# Side-chain swaps in a minibinder against RelE

An arginine on a helix of the bacterial addiction module toxin RelE stands out at this site, offering a binder both a charged tip and a long stem to lie against. Here it faces an 88-residue minibinder.

Target sequence: MRYSVVFTVAAAEDFRQLDGSLKEPVSKQLRKLETAPRLGEHLGNRAGLDLTGYYKLYVAKKSIRIVYRIIDHEILVEVVAIGRREDLTIYQEALKRLKHKNR

Starting binder: MLELKKKEIKPKGRARAIVEDLDTGEELVLDLERSKDGLLVAVETEENVYIIDIDKDRAIGPISANDPEAKRLIEAIKEFVKKFFESQ

All structures and outcomes here are computed rather than measured, with each effect judged by comparing predicted interfaces. Each variant is made from the working design, the best so far, and compared with it.

## Glu33→Pro

Problem: Which is predicted to bind more tightly, the Glu33→Pro variant or the starting design?

Solution: The starting design, by far. Binder Glu33, on strand 3, forms a salt bridge with target Lys28, whereas the variant cannot be placed reliably. Proline removes the charge, but it also lacks a backbone amide hydrogen, so a disrupted strand may be the larger problem.

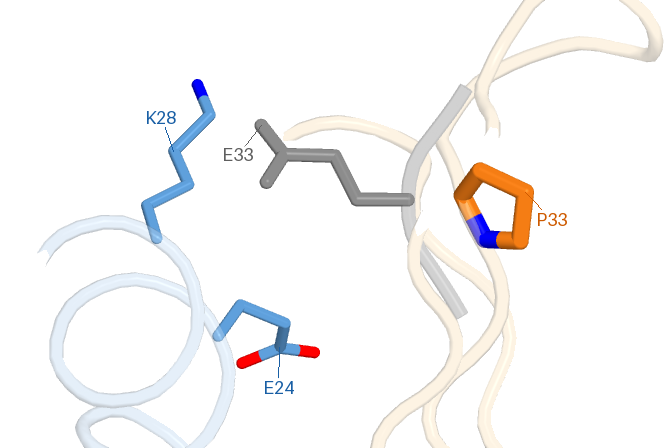
Glu33→Pro overlaid on the earlier pose, with the old side chain gray, the new one orange, and target Glu24 and Lys28 blue. In every panel, a dashed line is a polar contact in that particular model; the text counts only contacts that most of the models share.

## Ile60→Ala

Problem: Would Ile60→Ala help or hurt the predicted interaction?

Solution: Hurt, badly. Binder Ile60 reaches from a loop to target Val5, Phe7, Leu30 and Arg31. With alanine, no convincing complex emerges, probably because a methyl group cannot cover this largely hydrophobic patch.

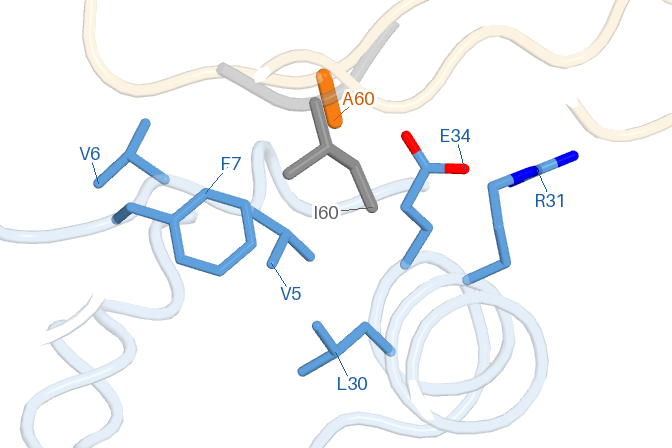
Ile60→Ala overlaid on the earlier pose, near target Val5, Phe7, Leu30 and Arg31.

## Glu44→Phe

Problem: The budget covers only variants expected to improve binding. Does Glu44→Phe qualify?

Solution: It doesn't; predicted binding falls sharply. On strand 4, binder Glu44 lies against target Phe15 and Arg16 and pairs with the charge of target Lys23. The variant's placement is uncertain. Phenylalanine cannot keep that salt bridge, and its rigid ring may fit poorly.

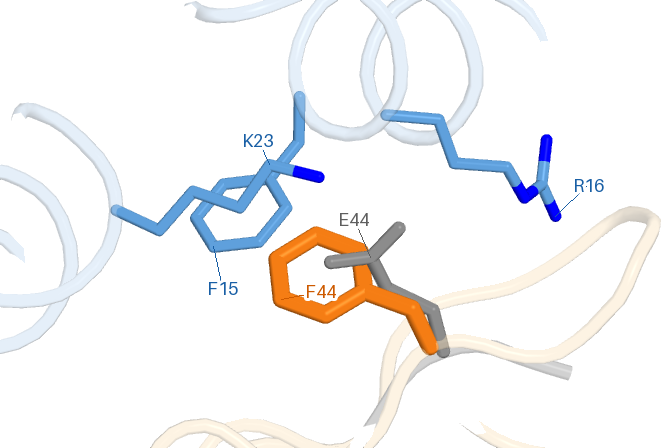
Glu44→Phe overlaid on the earlier pose, beside target Phe15, Arg16 and Lys23.

## Asp53→Ser

Problem: True or false: the Asp53→Ser variant is predicted to bind less tightly than the working design.

Solution: True, and by a wide margin. Binder Asp53, on strand 5, rests against target Arg31 in a salt bridge. Serine leaves the docking in doubt, plausibly because it is too short and lacks the charge to hold the arginine.

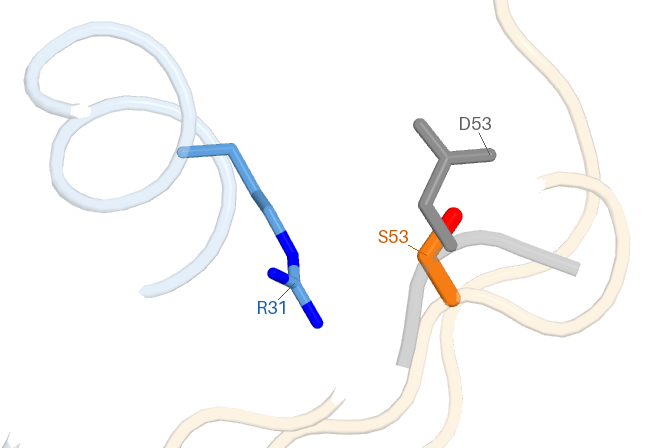
Asp53→Ser beside target Arg31.

## Thr45→Asp

Problem: Pick the word for predicted binding after Thr45→Asp: stronger or weaker?

Solution: Weaker, much weaker. Binder Thr45 sits in a loop and hydrogen-bonds through its backbone to target Arg16. The variant has no dependable bound arrangement. Aspartate has the same backbone atoms, so the contact alone does not explain this; the loop's shape may change.

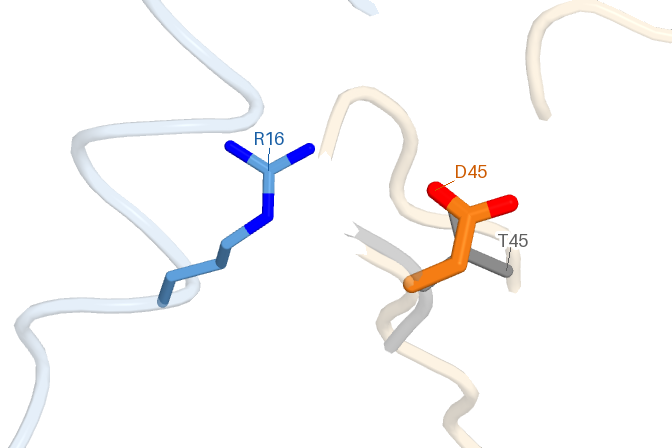
Thr45→Asp overlaid on the earlier pose, beside target Arg16.

## Ile60→Ser

Problem: Identify the impact of Ile60→Ser on predicted binding strength.

Solution: It drops steeply, so the starting binder remains the working design. Binder Ile60's fit against target Val5, Phe7, Leu30 and Arg31 again gives way to an uncertain complex. Serine and alanine together suggest that this spot needs nonpolar bulk.

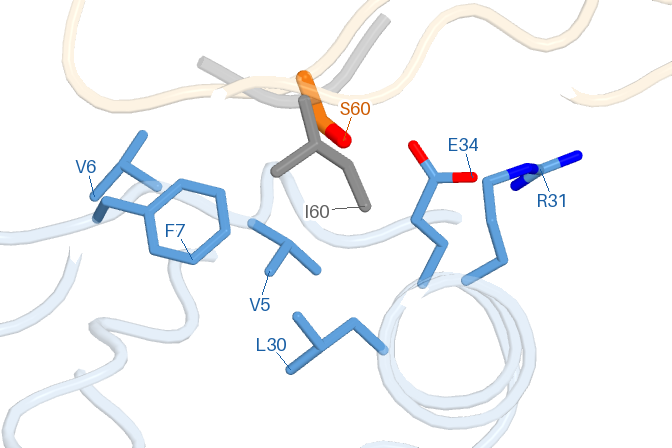
Ile60→Ser overlaid on the earlier pose, near target Val5, Phe7, Leu30 and Arg31.

## Glu33→Met

Problem: Compare the Glu33→Met variant with the working design: which is expected to bind more tightly?

Solution: The variant, which becomes the working design. Binder residue 33 gives up its salt bridge with target Lys28 and leans on target Glu24. Binder Lys10 loses its bridge to that glutamate, but like charges also separate: binder Arg16 from target Lys23, and binder Asp31 from target Glu24. Methionine suits a strand better than proline does, and the new packing and reduced repulsion may outweigh the lost bridges.

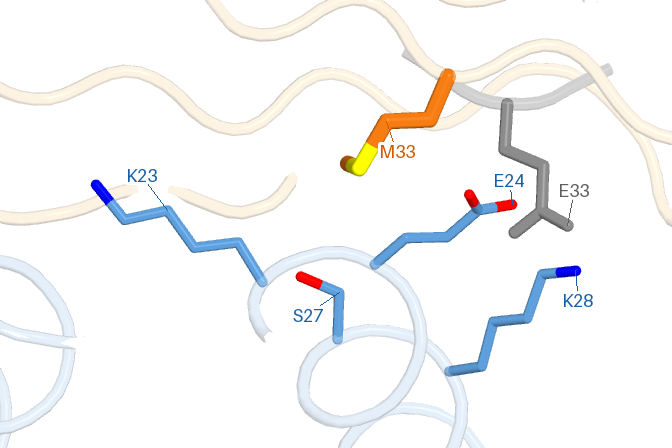
Glu33→Met with target Lys23, Glu24, Ser27 and Lys28.

## Glu46→Asn

Problem: Would Glu46→Asn help or hurt the modelled interaction?

Solution: Neither, really, and the swap is not kept. Either side chain at this binder loop position only grazes target Arg16, which may be why the charge matters little. Binder Ile63 also loses its packing with target Val6, at no evident cost.

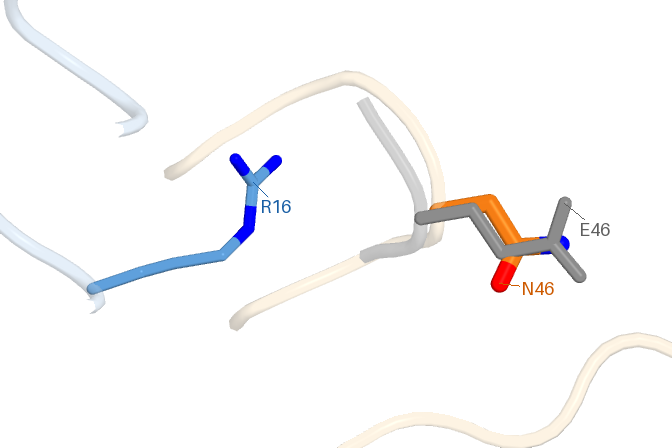
Glu46→Asn near target Arg16.

## Ile63→Ala

Problem: Only a predicted gain in binding earns a place. Does Ile63→Ala qualify?

Solution: It doesn't; predicted binding is flat, and isoleucine stays. Binder Ile63, in a loop, touches target Val6 and Leu76, while alanine scarcely reaches that valine. This hydrophobic contact appears dispensable, unlike that of binder Ile60.

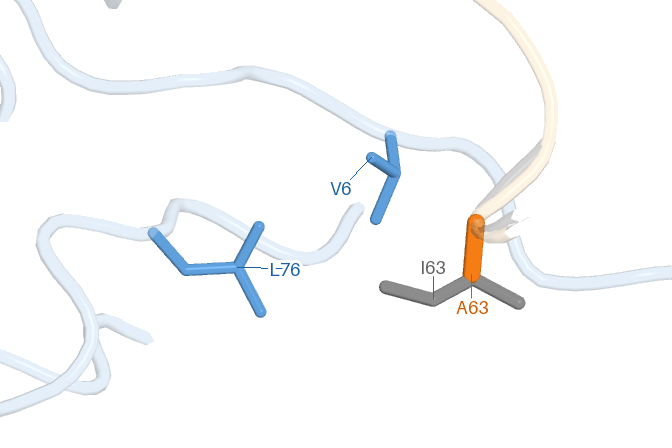
Ile63→Ala with target Val6 and Leu76.

## Val49→Ile

Problem: True or false: Val49→Ile lowers the working design's predicted affinity.

Solution: True, and greatly. Binder Val49, on strand 5, nestles against target Phe7, Ala12 and Phe15. Isoleucine keeps the alanine and Phe15 contacts but trades target Phe7 for target Arg16. The binder's own Arg16 also returns near the like charge of target Lys23. Even an extra carbon seems enough to shift a snug fit.

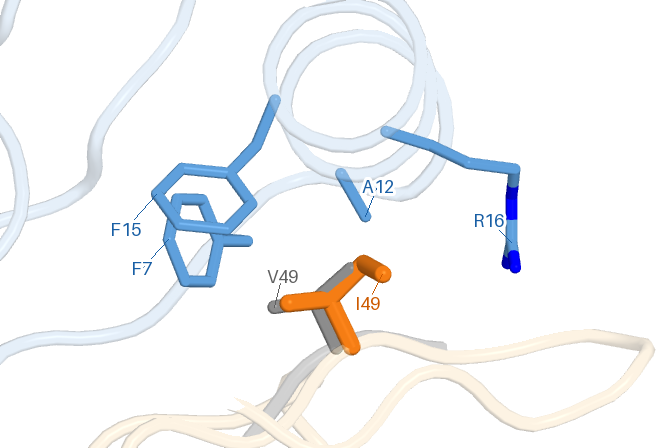
Val49→Ile among target Phe7, Ala12, Phe15 and Arg16.

## Ile51→Lys

Problem: Is computed binding stronger or weaker with Ile51→Lys?

Solution: Far weaker. Binder Ile51, also on strand 5, meets target Phe7, Phe15 and Ser27. The lysine variant finds no trustworthy docking, probably because burying a charge beside these hydrophobic residues is costly.

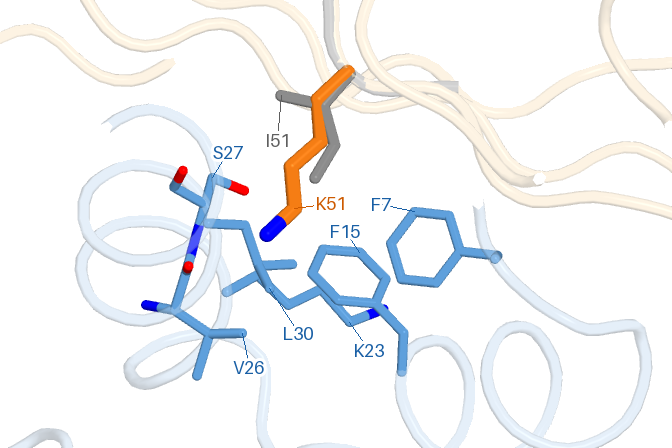
Ile51→Lys overlaid on the earlier pose, near target Phe7, Phe15, Ser27 and Leu30.

## Lys56→Asp

Problem: What does Lys56→Asp do to predicted binding strength?

Solution: It increases it, and the swap joins Met33 in the working design. In its loop, binder Lys56 hardly contacts target Arg31, whereas aspartate forms salt bridges with target Arg2 and Arg31. That attraction apparently outweighs the nearby negative charge of target Glu34.

Other contacts shift too. Binder Asp31 gains a bridge to target Lys23, and binder Ile63 leaves target Val6. Binder Arg58 hydrogen-bonds to the backbone of target Arg2, losing both its closeness to target Arg31 and its bridge with target Glu34.

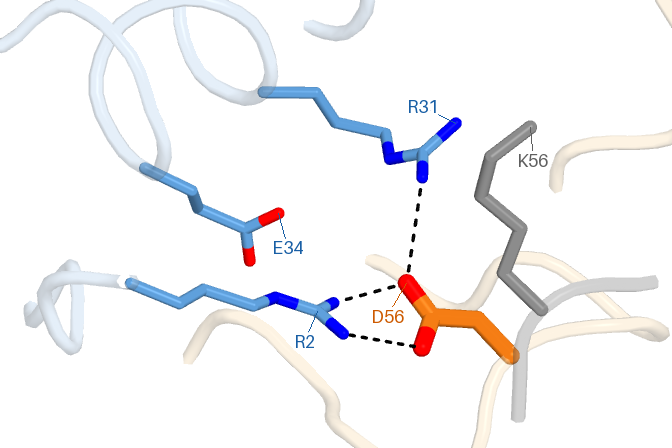
Lys56→Asp with target Arg2, Arg31 and Glu34.

## Asp53→Lys

Problem: Which has the tighter predicted binding, the Asp53→Lys variant or the working design?

Solution: The working design. Binder Asp53's salt bridge with target Arg31 disappears, and lysine only brushes the arginine. As with serine, losing the acidic partner is the likely cause. The drop is smaller this time, perhaps because binder Asp56 is now present, though the different backgrounds prevent a direct comparison.

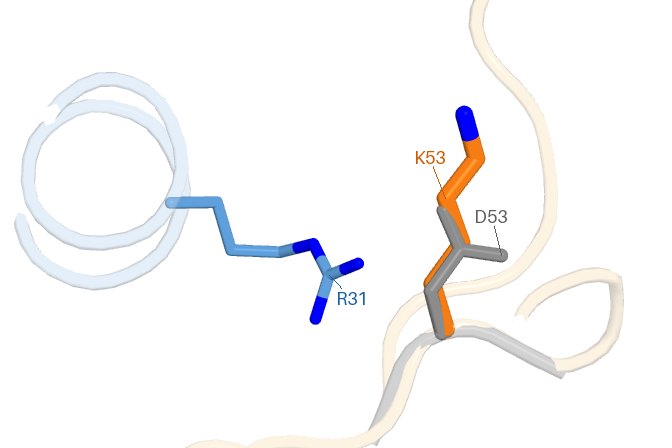
Asp53→Lys beside target Arg31.

## Gly61→Ala

Problem: Is Gly61→Ala expected to help or hurt the interaction?

Solution: Hurt, severely. Binder Gly61, in a loop, makes a backbone-to-backbone hydrogen bond with target Phe7. Alanine loses it and merely skims target Val5, Val6 and Phe7. A side chain may block the close approach or disfavor the backbone shape that glycine allows.

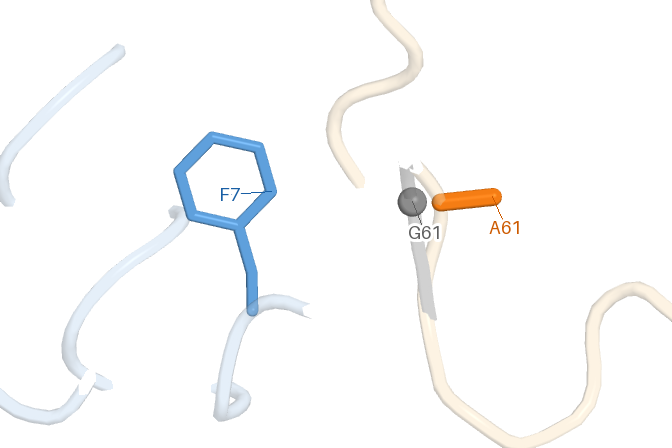
Gly61→Ala beside target Phe7.

## Ile51→Phe

Problem: With funds only for predicted gains in binding, does Ile51→Phe qualify?

Solution: It doesn't; predicted binding plunges. Binder Ile51 fits against target Phe7, Phe15 and Ser27, but phenylalanine yields no credible complex. Taken with the lysine variant, this suggests that shape matters here as well as hydrophobicity.

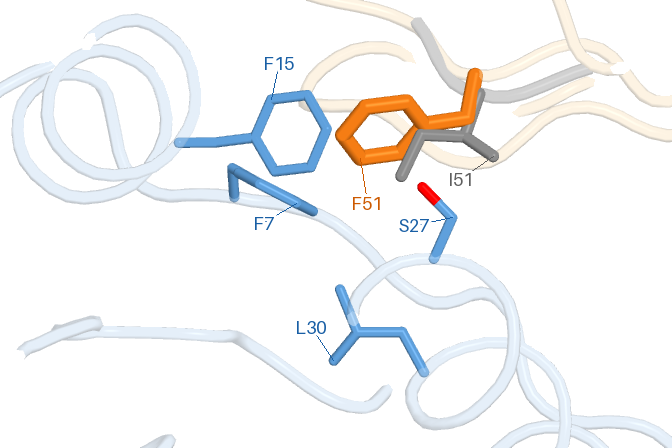
Ile51→Phe among target Phe7, Phe15, Ser27 and Leu30.

## Gly61→Trp

Problem: True or false: the Gly61→Trp variant is modelled to bind less tightly than the working design.

Solution: True, far less tightly. Where binder Gly61 bonds to the backbone of target Phe7, tryptophan leaves the whole placement unresolved. Like alanine, it points to a position with little room for a side chain.

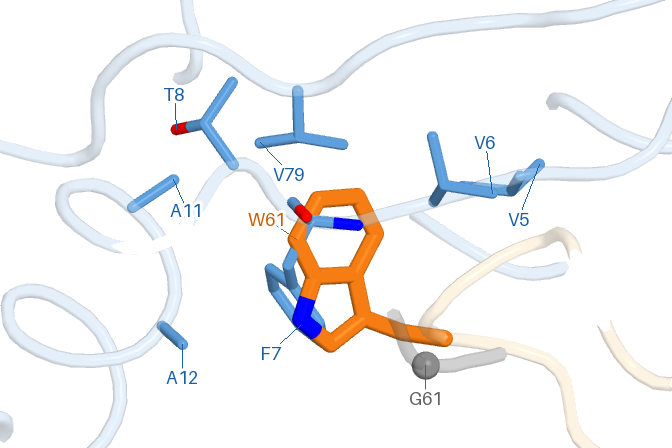
Gly61→Trp overlaid on the earlier pose, near target Val6, Phe7, Thr8 and Ala12.

## Asp31→Tyr

Problem: Choose the word for predicted binding with Asp31→Tyr: stronger or weaker?

Solution: Stronger, and the working design takes up the swap. On strand 3, binder Asp31 forms a salt bridge with target Lys23; tyrosine lies against that lysine instead. A ring covering lysine's hydrocarbon stem may be worth more than a charge pair competing with water.

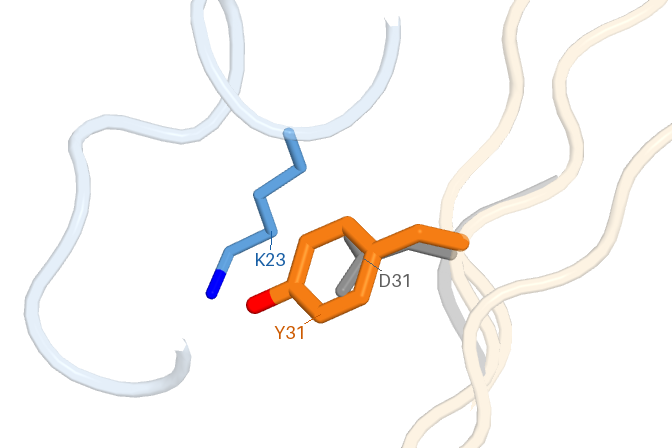
Asp31→Tyr beside target Lys23.

## Ala42→Thr

Problem: Identify the effect of Ala42→Thr on computed binding strength.

Solution: It decreases, so alanine stays. Either residue at this strand 4 position contacts target Phe15. With threonine, however, binder Ile51 leaves that ring, and target Lys28 loses its hydrogen bond from binder Ser35 and its salt bridge with binder Asp37. The larger, branched side chain may nudge the surfaces apart.

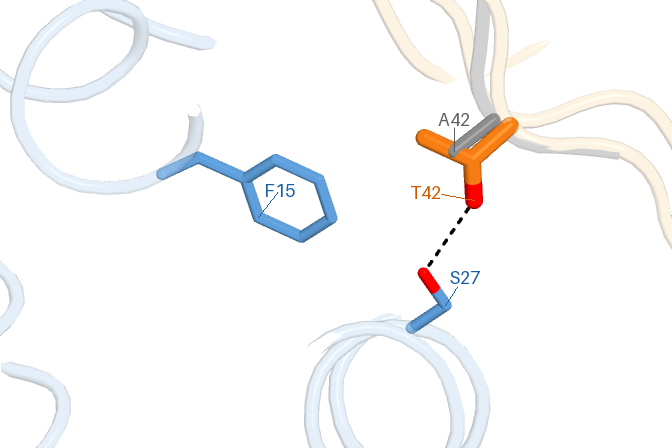
Ala42→Thr with target Phe15 and Ser27.

## What this target wants from a binder

The best design overall carries Asp31→Tyr/Glu33→Met/Lys56→Asp. It is predicted to bind far better than the start, with a confidently modelled interface.

Final binder: MLELKKKEIKPKGRARAIVEDLDTGEELVLYLMRSKDGLLVAVETEENVYIIDIDDDRAIGPISANDPEAKRLIEAIKEFVKKFFESQ

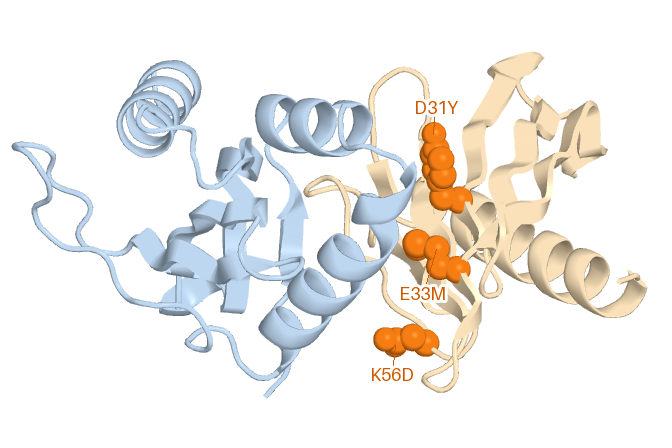
The whole final complex, with the target pale blue, the binder pale orange, and side chains that differ from the start as orange spheres.

The predictions favor a closely fitted hydrophobic center, with binder Ala42, Val49, Ile51 and Ile60 covering the surface around target Phe7 and Phe15. They argue against enlarging positions 42, 49 or 51, charging position 51, or shrinking position 60. They also favor keeping binder Gly61 and Thr45, whose backbones bond to target Phe7 and Arg16 respectively.

Around that center, the predictions favor acids at binder positions 53 and 56, facing target Arg31, and binder Glu44, facing target Lys23. Not every salt bridge needs keeping: on binder strand 3, Tyr31 and Met33 fare better than the original acids, resting on target Lys23 and Glu24, though proline at 33 is one to avoid. Binder positions 46 and 63 appear tolerant, at least of the swaps tried.